Client: The target is a VOC domain-containing protein from bacteria, and the starting binder is a 73-residue minibinder. What is this protein, and where does the binder sit?
Target sequence: MDKKSDNPNVKGIKHMAFAVSDAEKALEAYARFLHVPANTEIIHFPKSGNKVALFHLGGIEYQLCQSTDPDGRFASWIKERGAEGLHHICYEVDDIDAALAHAQAQGASLRECKACKKTGSHAHPEGWVAFLDNDAGGIEIEFMQVYTPEQLKAYEESGAVAV
Starting binder sequence: DEEIERLARRFLRIAAANGLGEAAQRGVSRRVIVRVFGEDPEEARAMVERMERGGDPEEELERLRRRIRILFR

Backbone model:
Amino acid sequence: MDKKSDNPNVKGIKHMAFAVSDAEKALEAYARFLHVPANTEIIHFPKSGNKVALFHLGGIEYQLCQSTDPDGRFASWIKERGAEGLHHICYEVDDIDAALAHAQAQGASLRECKACKKTGSHAHPEGWVAFLDNDAGGIEIEFMQVYTPEQLKAYEESGAVAV
Amino acid sequence: DEEIERLARRFLRIAAANGLGEAAQRGVSRRVIVRVFGEDPEEARAMVERMERGGDPEEELERLRRRIRILFR
């Protein structure tokens, strides 16, 4: 999309994640309709019970996420909604503290990061992240501020960049 | 635990020995690799074994990067 961002702090979409009942069947539809390669890897995390198809279309990363545990995150989300669908969008921002502060001032609820058990802004391998709950029409919003090269080096040395 | 740590170190050594130096490994620290390998130890062993048997280390590094993006999302 060549349109300007109405919020200059939001630079783009890092990824879109869909809750699906069957990652293989969902991927097959994308292969059929949009020529996503049929040999796209479906990544399986047996310990946490997730299957994810990951691919790129139009410069955006897509994640088709299946919980293999019927009580898992994506399976529970589907049961509550009664349908598969868009689970969350990760937006790249220049200033995650400003983005988070604004969202909270506007009444946004925060979600705990499942990988890190932290709420609010915290370090991930690619940048700082924060997770909003699904207040935006049932969709979770994630923010990411990508590290500068210096910040990435600091993350690699410590496993965390100063928050 | 000990096996996962050893696999992570082996992965990094093989990658470095094949010209995938610091820049190619950015964001792929041993600590992060241990987190990913712990999710599927069988796949972790398979990744390292494929590299040891002459598999393409760049391909395995890309497999690992995709897992990192998913695990931390």
């Amino acid at each position: 999309m060549d349109k300007k961002s109405d919020n200059p702090n939001v630079k783009g979409i890092k990824h879109m994640a869909f809750a699906v009942s069957d990652a293989e069947k969902a991927l097959e539809a994308y292969a059929r309709f949009l020529h996503v390669p049929a040999n796209t890897e479906i990544i399986h995390f047996p310990k946490s019970g997730n299957k994810v198809a990951l691919f790129h279309l139009g410069g955006i990363e897509y994640q088709l996420c299946q919980s293999t545990d019927p009580d898992g995150r994506f399976a529970s989300w589907i049961k509550e909604r009664g349908a598969e669908g868009l689970h969350h969008i990760c937006y790249e921002v220049d200033d995650i503290d400003a983005a988070l502060a604004h969202a909270q001032a506007q009444g946004a609820s925060l979600r705990e990061c499942k990988a890190c058990k932290k709420t609010g802004s915290h370090a991930h391998p690619e940048g700082w992240v924060a997770f909003l709950d699904n207040d935006a029409g049932g969709i979770e919003i994630e923010f990411m501020q990508v590290y500068t090269p210096e910040q990435l080096k600091a993350y690699e040395e410590s496993g965390a960049v100063a928050v | 635990d000990e096996e996962i740590e050893r696999l992570a170190r082996r992965f990094l050594r093989i990658a470095a020995a094949n010209g995938l130096g610091e820049a190619a490994q950015r964001g792929v620290s041993r600590r992060v690799i241990v987190r990913v390998f712990g999710e599927d130890p069988e796949e972790a062993r398979a990744m390292v074994e494929r590299m040891e048997r002459g598999g393409d280390p760049e391909e395995e590094l890309e497999r690992l990067r995709r897992r990192i993006r998913i695990l931390f999302r």

Consultant: VOC stands for vicinal oxygen chelate, a superfamily that includes many metal-dependent enzymes. The sequence here may be one domain of a larger protein. The structures and the binding effects discussed here are all computed; none is an experimental result.

The site combines several surfaces. Target strands present Ile43, Phe45, Val52 and Leu54, a greasy patch with Glu41 and Glu61 nearby. A loop carries Lys47 and Ser48, another stretch offers His124 and Pro125, and a helix contributes Tyr155 and Glu156. The binder meets them mainly with its helices 2 and 4 and its C-terminal end.

Client: The starting design is the first baseline. One candidate carries two edits, Glu39Val at the end of helix 2 and Leu71Ala in helix 4. How does it do?

Consultant: It ranks far worse, so the baseline stays. In the baseline, the binder's Glu39 lies against the target's Phe45, pairs backbone to backbone with Lys47, and hydrogen-bonds through its side chain to Ser48. Leu71 also touches Phe45. The model places neither replacement with confidence, so their new contacts can't be read. Valine can't make Glu39's side-chain hydrogen bonds and alanine is much smaller than leucine; either loss may matter, and the pair doesn't separate them.

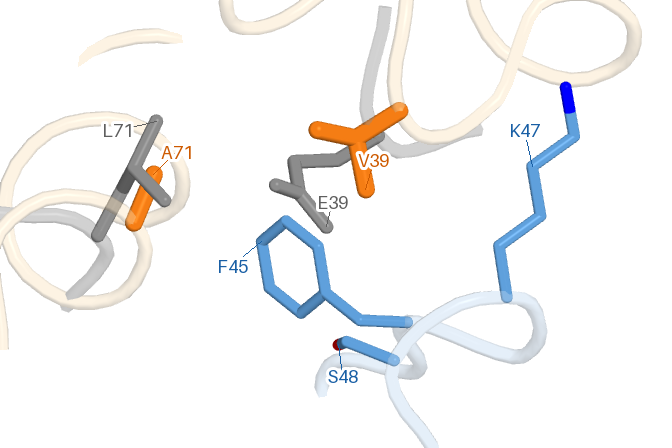
Glu39Val and Leu71Ala, with the old side chains in gray, the new ones in orange and the target's Phe45, Lys47 and Ser48 in blue. In every panel, a dashed line is a polar contact in that particular model; the discussion ignores those that don't recur across predictions.

Client: What about Arg63Tyr with Phe72Met, both in helix 4?

Consultant: This candidate ranks worse and is set aside. Arg63 starts in a salt bridge with the target's Glu41; Tyr63 only rests against that residue, and the neighboring Arg67 loses its own bridge to Glu41. Phe72 covers His124 and Pro125, while Met72 touches Pro125 and Val161. The binder's backbone at 72 still hydrogen-bonds to His124. Losing a positive charge and an aromatic ring may both cost something, but the shares are unknown.

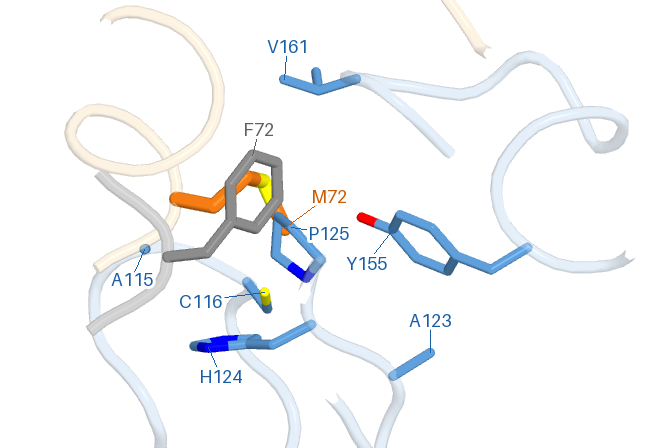
Phe72Met beside the target's His124, Pro125 and Val161.

Client: Next, Gln25Met in a loop, together with Glu39Lys.

Consultant: The pair is predicted to be deleterious, and the baseline is unchanged. Residue 25 has only a marginal contact with the target's Glu156 before and after. Lys39 keeps the contact with Phe45 but loses the backbone pairing with Lys47 and the hydrogen bonds to Ser48. A likely reason is charge: the edit puts a positive side chain where the target already has Lys47.

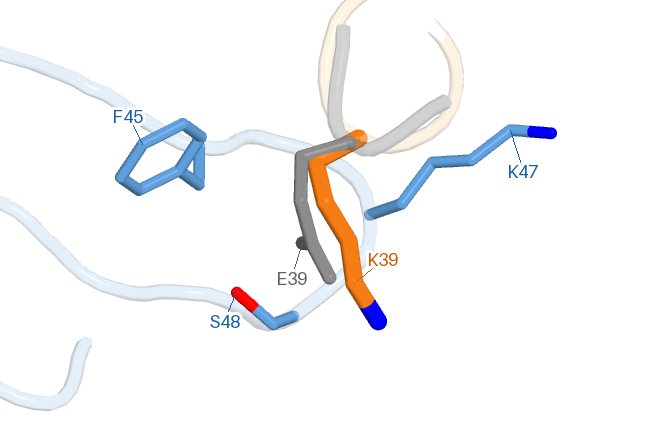
Glu39Lys near the target's Phe45, Lys47 and Ser48.

Client: Now a single edit in helix 4: Ile70Met, one hydrophobic residue for another.

Consultant: It is predicted to diminish binding, so Ile70 remains. Both side chains touch the same target residues, Ile43, Phe45, Val52 and Leu54. The recorded change is elsewhere: Glu39 loses its backbone pairing with Lys47. The contacts don't fully explain the result, though methionine's longer, more flexible chain may suit this patch less well.

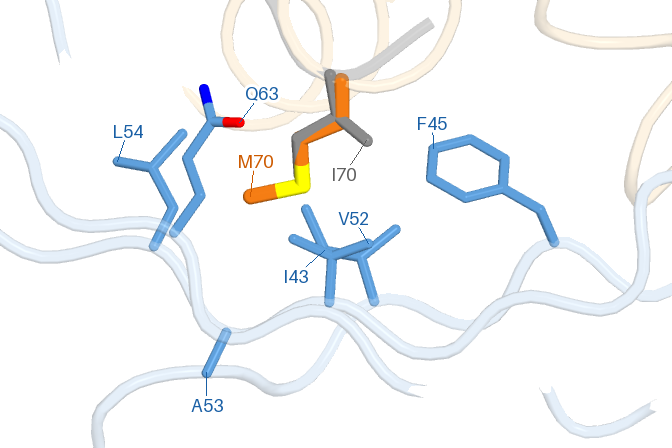
Ile70Met against the target's Ile43, Phe45, Val52 and Leu54.

Client: Arg69Lys, also in helix 4, keeps the positive charge. Does it matter?

Consultant: The edit is predicted to be neutral, and Arg69 stays in the baseline. Arg69 forms a salt bridge with the target's Glu61 and leans on Glu126. Lys69 keeps the bridge, gives up Glu126 and touches Leu54 instead. The preserved charge probably accounts for the small effect.

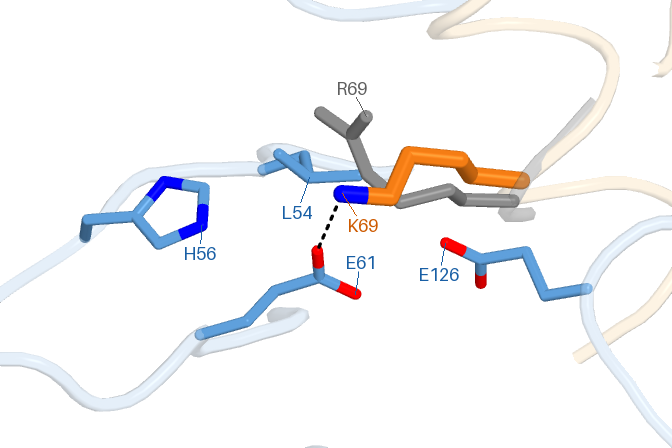
Arg69Lys with the target's Leu54, Glu61 and Glu126.

Client: And Asp40Pro, in the loop just after helix 2?

Consultant: That candidate ranks worse; the baseline keeps Asp40. Residue 40 touches the target's Pro46 either way. Next door, however, Glu39 loses its backbone pairing with Lys47, and its side chain reaches Lys47's backbone instead. Proline is rigid and may disturb that neighboring pairing, while an added contact between the binder's Ser29 and Glu156 doesn't make up for it in the prediction.

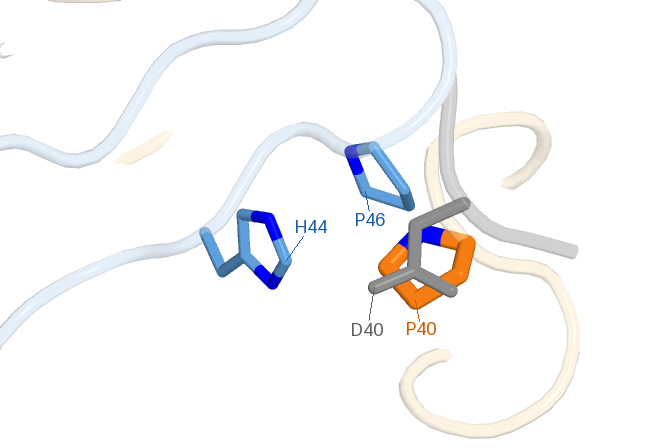
Asp40Pro beside the target's His44 and Pro46.

Client: Two helix 4 edits come together here, Ile70Val and Phe72Tyr. What is the verdict?

Consultant: The candidate ranks better and becomes the baseline, now with Val70 and Tyr72. Val70 still meets the target's Ile43, Phe45, Val52 and Leu54 despite being smaller. Tyr72 keeps the contacts with His124 and Pro125, adds Ala115 and Cys116, and leaves the backbone hydrogen bond to His124 intact. Nearby, the binder's Arg73 gains a hydrogen bond to Asn50. The wider reach of the tyrosine is a plausible reason, but no candidate tests either edit alone.

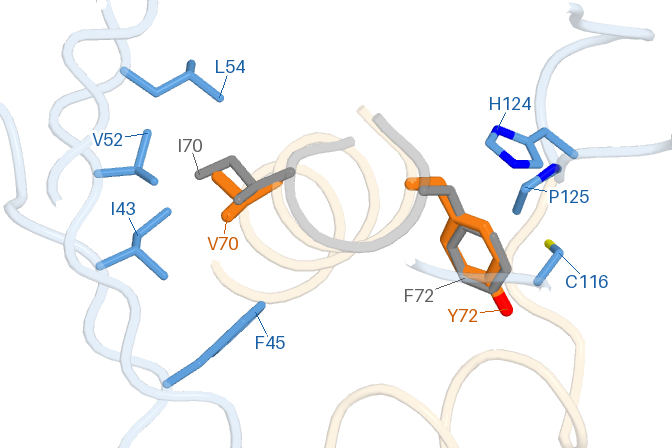
Ile70Val and Phe72Tyr with the target's Phe45, Val52, Cys116, His124 and Pro125.

Client: From that baseline, Arg73Gln changes the binder's last residue from charged to neutral. How does it fare?

Consultant: It is predicted to be beneficial, so Gln73 joins Val70 and Tyr72 in the baseline. The binder's Arg73 hydrogen-bonds to the target's Asn50 and touches Gln63, Cys65 and Phe74, but it also sits near the target's own Arg73. Gln73 bonds to both Asn50 and Gln63, stays against Phe74, and has a backbone hydrogen bond to His88. Removing a like-charge clash is one possible reason, though the contacts alone can't establish it.

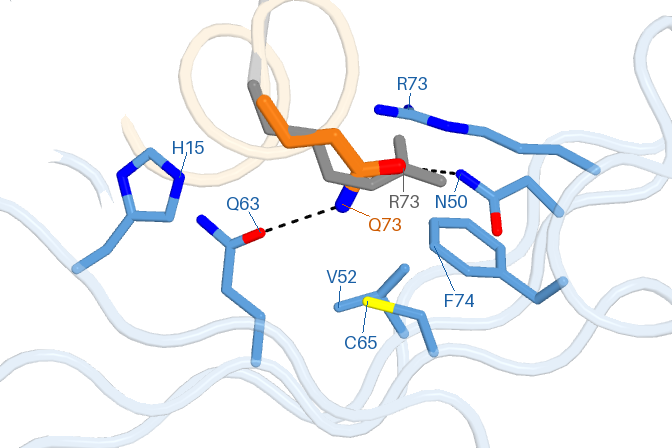
Arg73Gln near the target's Asn50, Gln63, Phe74 and Arg73.

Client: The next candidate has Arg30Ile in helix 2 and Gln73Asn at the end.

Consultant: Together they are predicted to be neutral, and neither is adopted. Residue 30 has no lasting contact with the target in either form. Asn73 loses the bond to Asn50 and the contact with Phe74, but bonds to Gln63 and the target's Arg73 and keeps the backbone link to His88. Asparagine is shorter than glutamine yet still polar, which may be enough here.

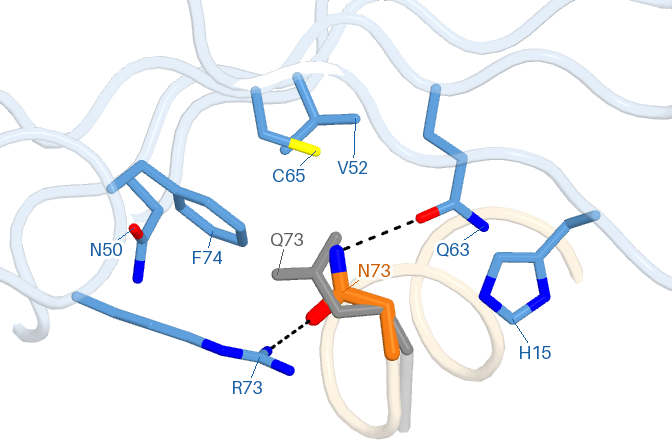
Gln73Asn with the target's Asn50, Gln63, Arg73 and Phe74.

Client: Ile68Trp puts a much larger side chain in helix 4. Does the extra surface help?

Consultant: No, the candidate ranks far worse, and Ile68 stays. Ile68 sits against the target's Pro125; Trp68 touches Pro125 and Glu126. Meanwhile the binder's Val32 loses Tyr155, and Gln73 loses its hydrogen bonds to Asn50 and Gln63. Tryptophan's bulk probably doesn't fit without disturbing its surroundings.

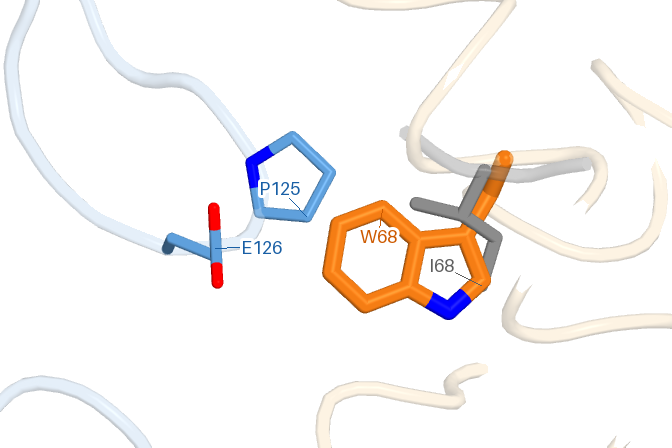
Ile68Trp over the target's Pro125 and Glu126.

Client: Then Asp40Asn paired with Gln73Arg, which restores the original residue at 73.

Consultant: The pair is predicted to make little difference, so Asp40 and Gln73 remain. Asn40 keeps Pro46 and adds a side-chain hydrogen bond to the backbone of His44. Arg73 loses the hydrogen bonds made by Gln73 and again lies near the target's Arg73, though it touches Gln63, Cys65 and Phe74. Asn40 might offset a cost at 73, or that cost might be small; this candidate can't say which.

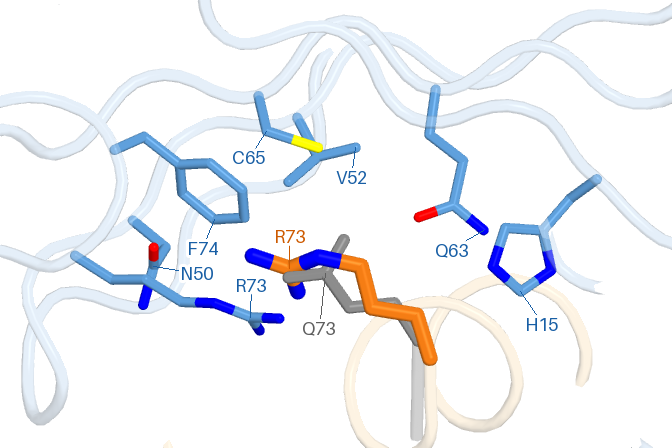
Gln73Arg near the target's Gln63, Cys65, Phe74 and Arg73.

Client: What of Arg30Ser in helix 2 with Arg53Ala in helix 3?

Consultant: Predicted binding is essentially unchanged, and the baseline keeps both arginines. Neither position holds a lasting contact with the target before or after, which probably explains the result. The backbone hydrogen bond from Tyr72 to His124 does disappear, without a clear predicted penalty.

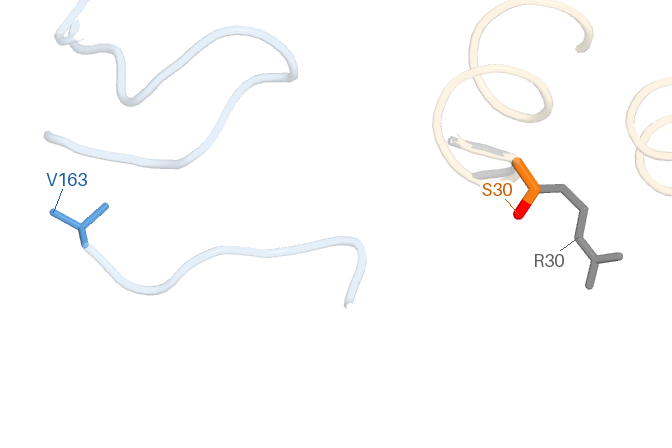
Arg30Ser, with the target's Val163 shown for reference.

Client: Arg66Lys and Leu71Lys both put lysine in helix 4. How do they rank?

Consultant: On a par with the baseline, which stays as it is. Arg66 has a salt bridge with the target's Glu41 and a contact with Leu54; Lys66 keeps only Leu54. Arg67 loses its bridge to Glu41 too. Lys71 still touches Phe45, as Leu71 does, perhaps because lysine has a long carbon chain. The prediction tolerates losing both bridges in this combination.

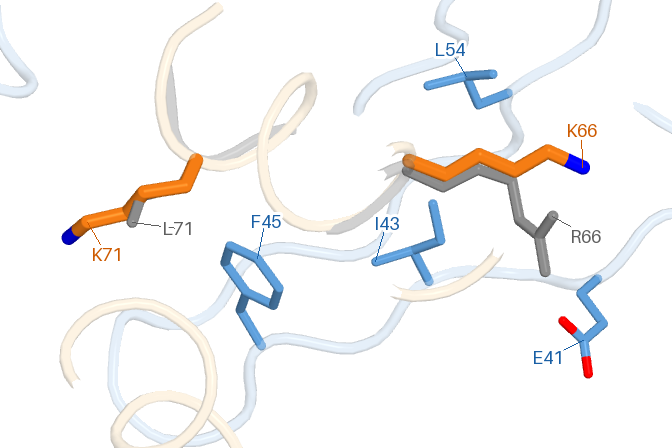
Arg66Lys and Leu71Lys with the target's Glu41, Phe45 and Leu54.

Client: Gly27Tyr in a loop, along with Arg30Leu?

Consultant: These edits are predicted to be neutral as a pair, so neither is carried forward. Gly27 has a backbone hydrogen bond to the target's Glu156, and Tyr27 retains it while adding contacts with Glu126 and Leu152. Leu30 gains Val161. Against that, Gln73 loses its bond to Asn50. The added contacts bring no clear predicted gain, and the reason isn't evident.

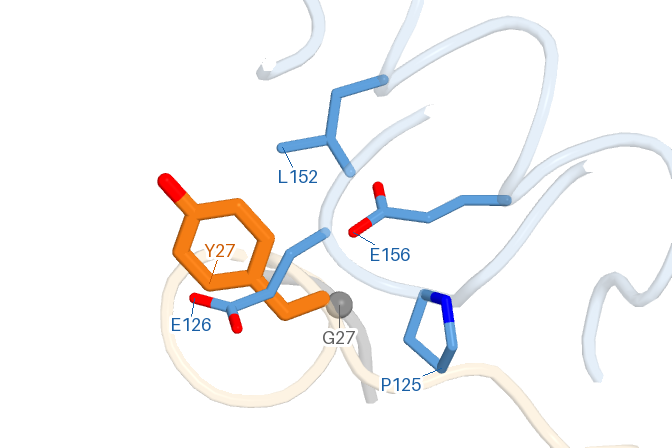
Gly27Tyr with the target's Glu126, Leu152 and Glu156.

Client: Here position 27 takes another form, Gly27Asn, alongside Glu39Asp, which keeps the negative charge.

Consultant: The combination ranks far worse and is dropped. Asn27 keeps the backbone bond to Glu156 and adds Leu152. Asp39 still touches Phe45 and hydrogen-bonds to Ser48, and its side chain now reaches Lys47's backbone, but the backbone pairing with Lys47 is gone. Contacts also vanish at Val70, Tyr72 and Gln73. Aspartate's shorter side chain may be a poor substitute at 39, though Asn27 can't be cleared.

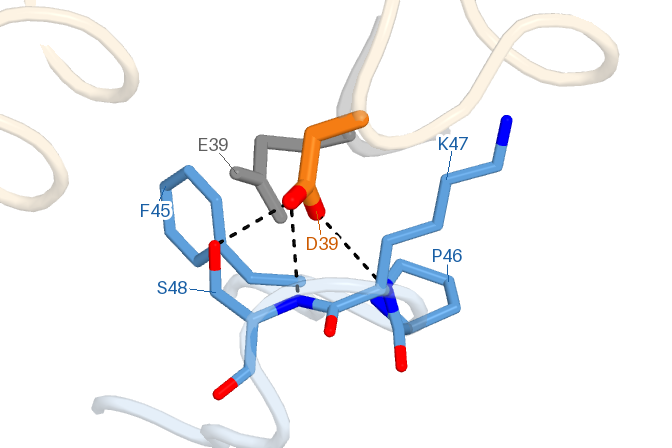
Glu39Asp against the target's Phe45, Lys47 and Ser48.

Client: Gln73Ala strips the last residue down to a small side chain. What does that do?

Consultant: Very little: it is predicted to be neutral, and Gln73 stays. The hydrogen bonds to Asn50, Gln63 and His88 go, as does the contact with Phe74; Ala73 touches His15 instead. The hydrogen bonds of Gln73 therefore seem to add little to predicted binding.

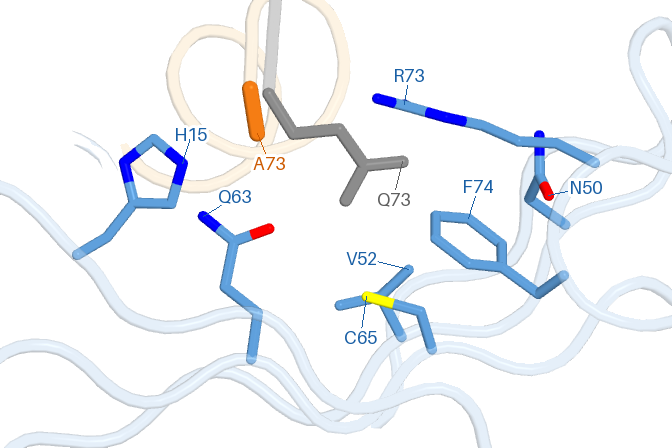
Gln73Ala near the target's His15, Asn50, Gln63 and Phe74.

Client: And Glu5Lys, a charge reversal in helix 1?

Consultant: Predicted binding holds steady, and the edit isn't adopted. Residue 5 makes no lasting contact with the target in either form, so its distance from the working interface is the likely explanation.

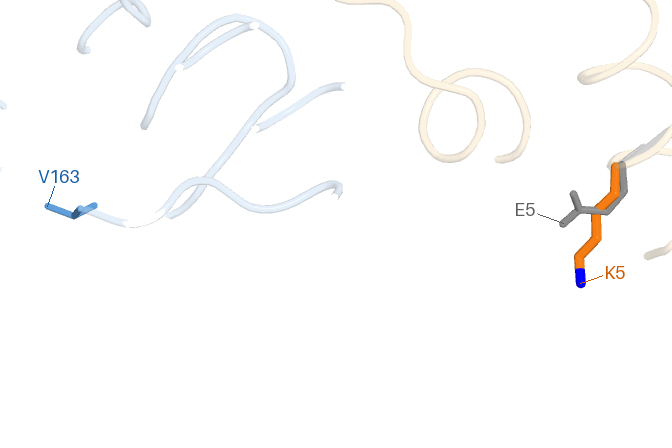
Glu5Lys, with the target's Val163 shown for reference.

Client: Which design comes out on top?

Consultant: The baseline with Ile70Val, Phe72Tyr and Arg73Gln. It ranks far better than the starting design, and the model is confident in its interface.
Final binder sequence: DEEIERLARRFLRIAAANGLGEAAQRGVSRRVIVRVFGEDPEEARAMVERMERGGDPEEELERLRRRIRVLYQ

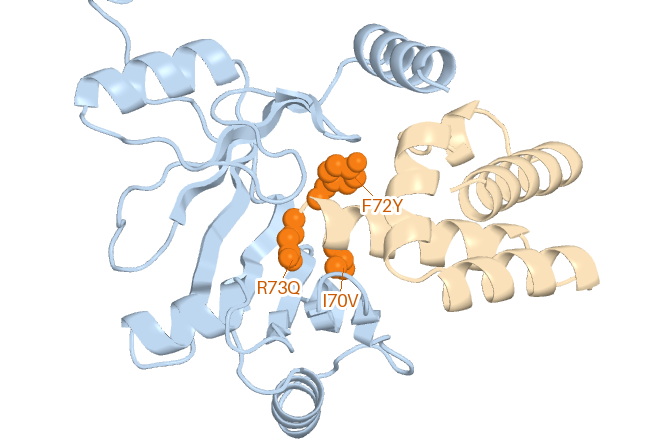
The whole final complex, with the target in pale blue, the binder in pale orange and the side chains that differ from the start as orange spheres.

Client: What, then, does this target want from a binder?

Consultant: The predictions favor glutamate at 39, where it combines backbone pairing to Lys47 with side-chain bonds to Ser48. Valine, lysine and aspartate all appear in worse candidates, though each alongside another edit. Proline at 40 is best avoided, while asparagine there is tolerated in a pair.

Against Ile43, Phe45, Val52 and Leu54, position 70 favors a compact, branched hydrophobic residue: isoleucine or valine rather than methionine. Position 68 needs a modest hydrophobic side chain against Pro125, not tryptophan. At 72, an aromatic residue looks best, with tyrosine in the top design; the evidence against methionine comes from a pair.

Position 69 wants a positive charge facing Glu61, and arginine or lysine will do. The charges facing Glu41 look less critical, since losing the bridges from 66 and 67 is tolerated in one pair. Position 71 accepts leucine or, in that same pair, lysine; alanine appears only in a much worse pair.

At 73, glutamine ranks better than arginine in the direct comparison, yet alanine is equally acceptable, so its hydrogen bonds aren't essential. Positions 5, 30 and 53 offer little leverage. More contacts don't guarantee a better prediction; keeping the contacts around 39 and the fit of helix 4 appears to matter more.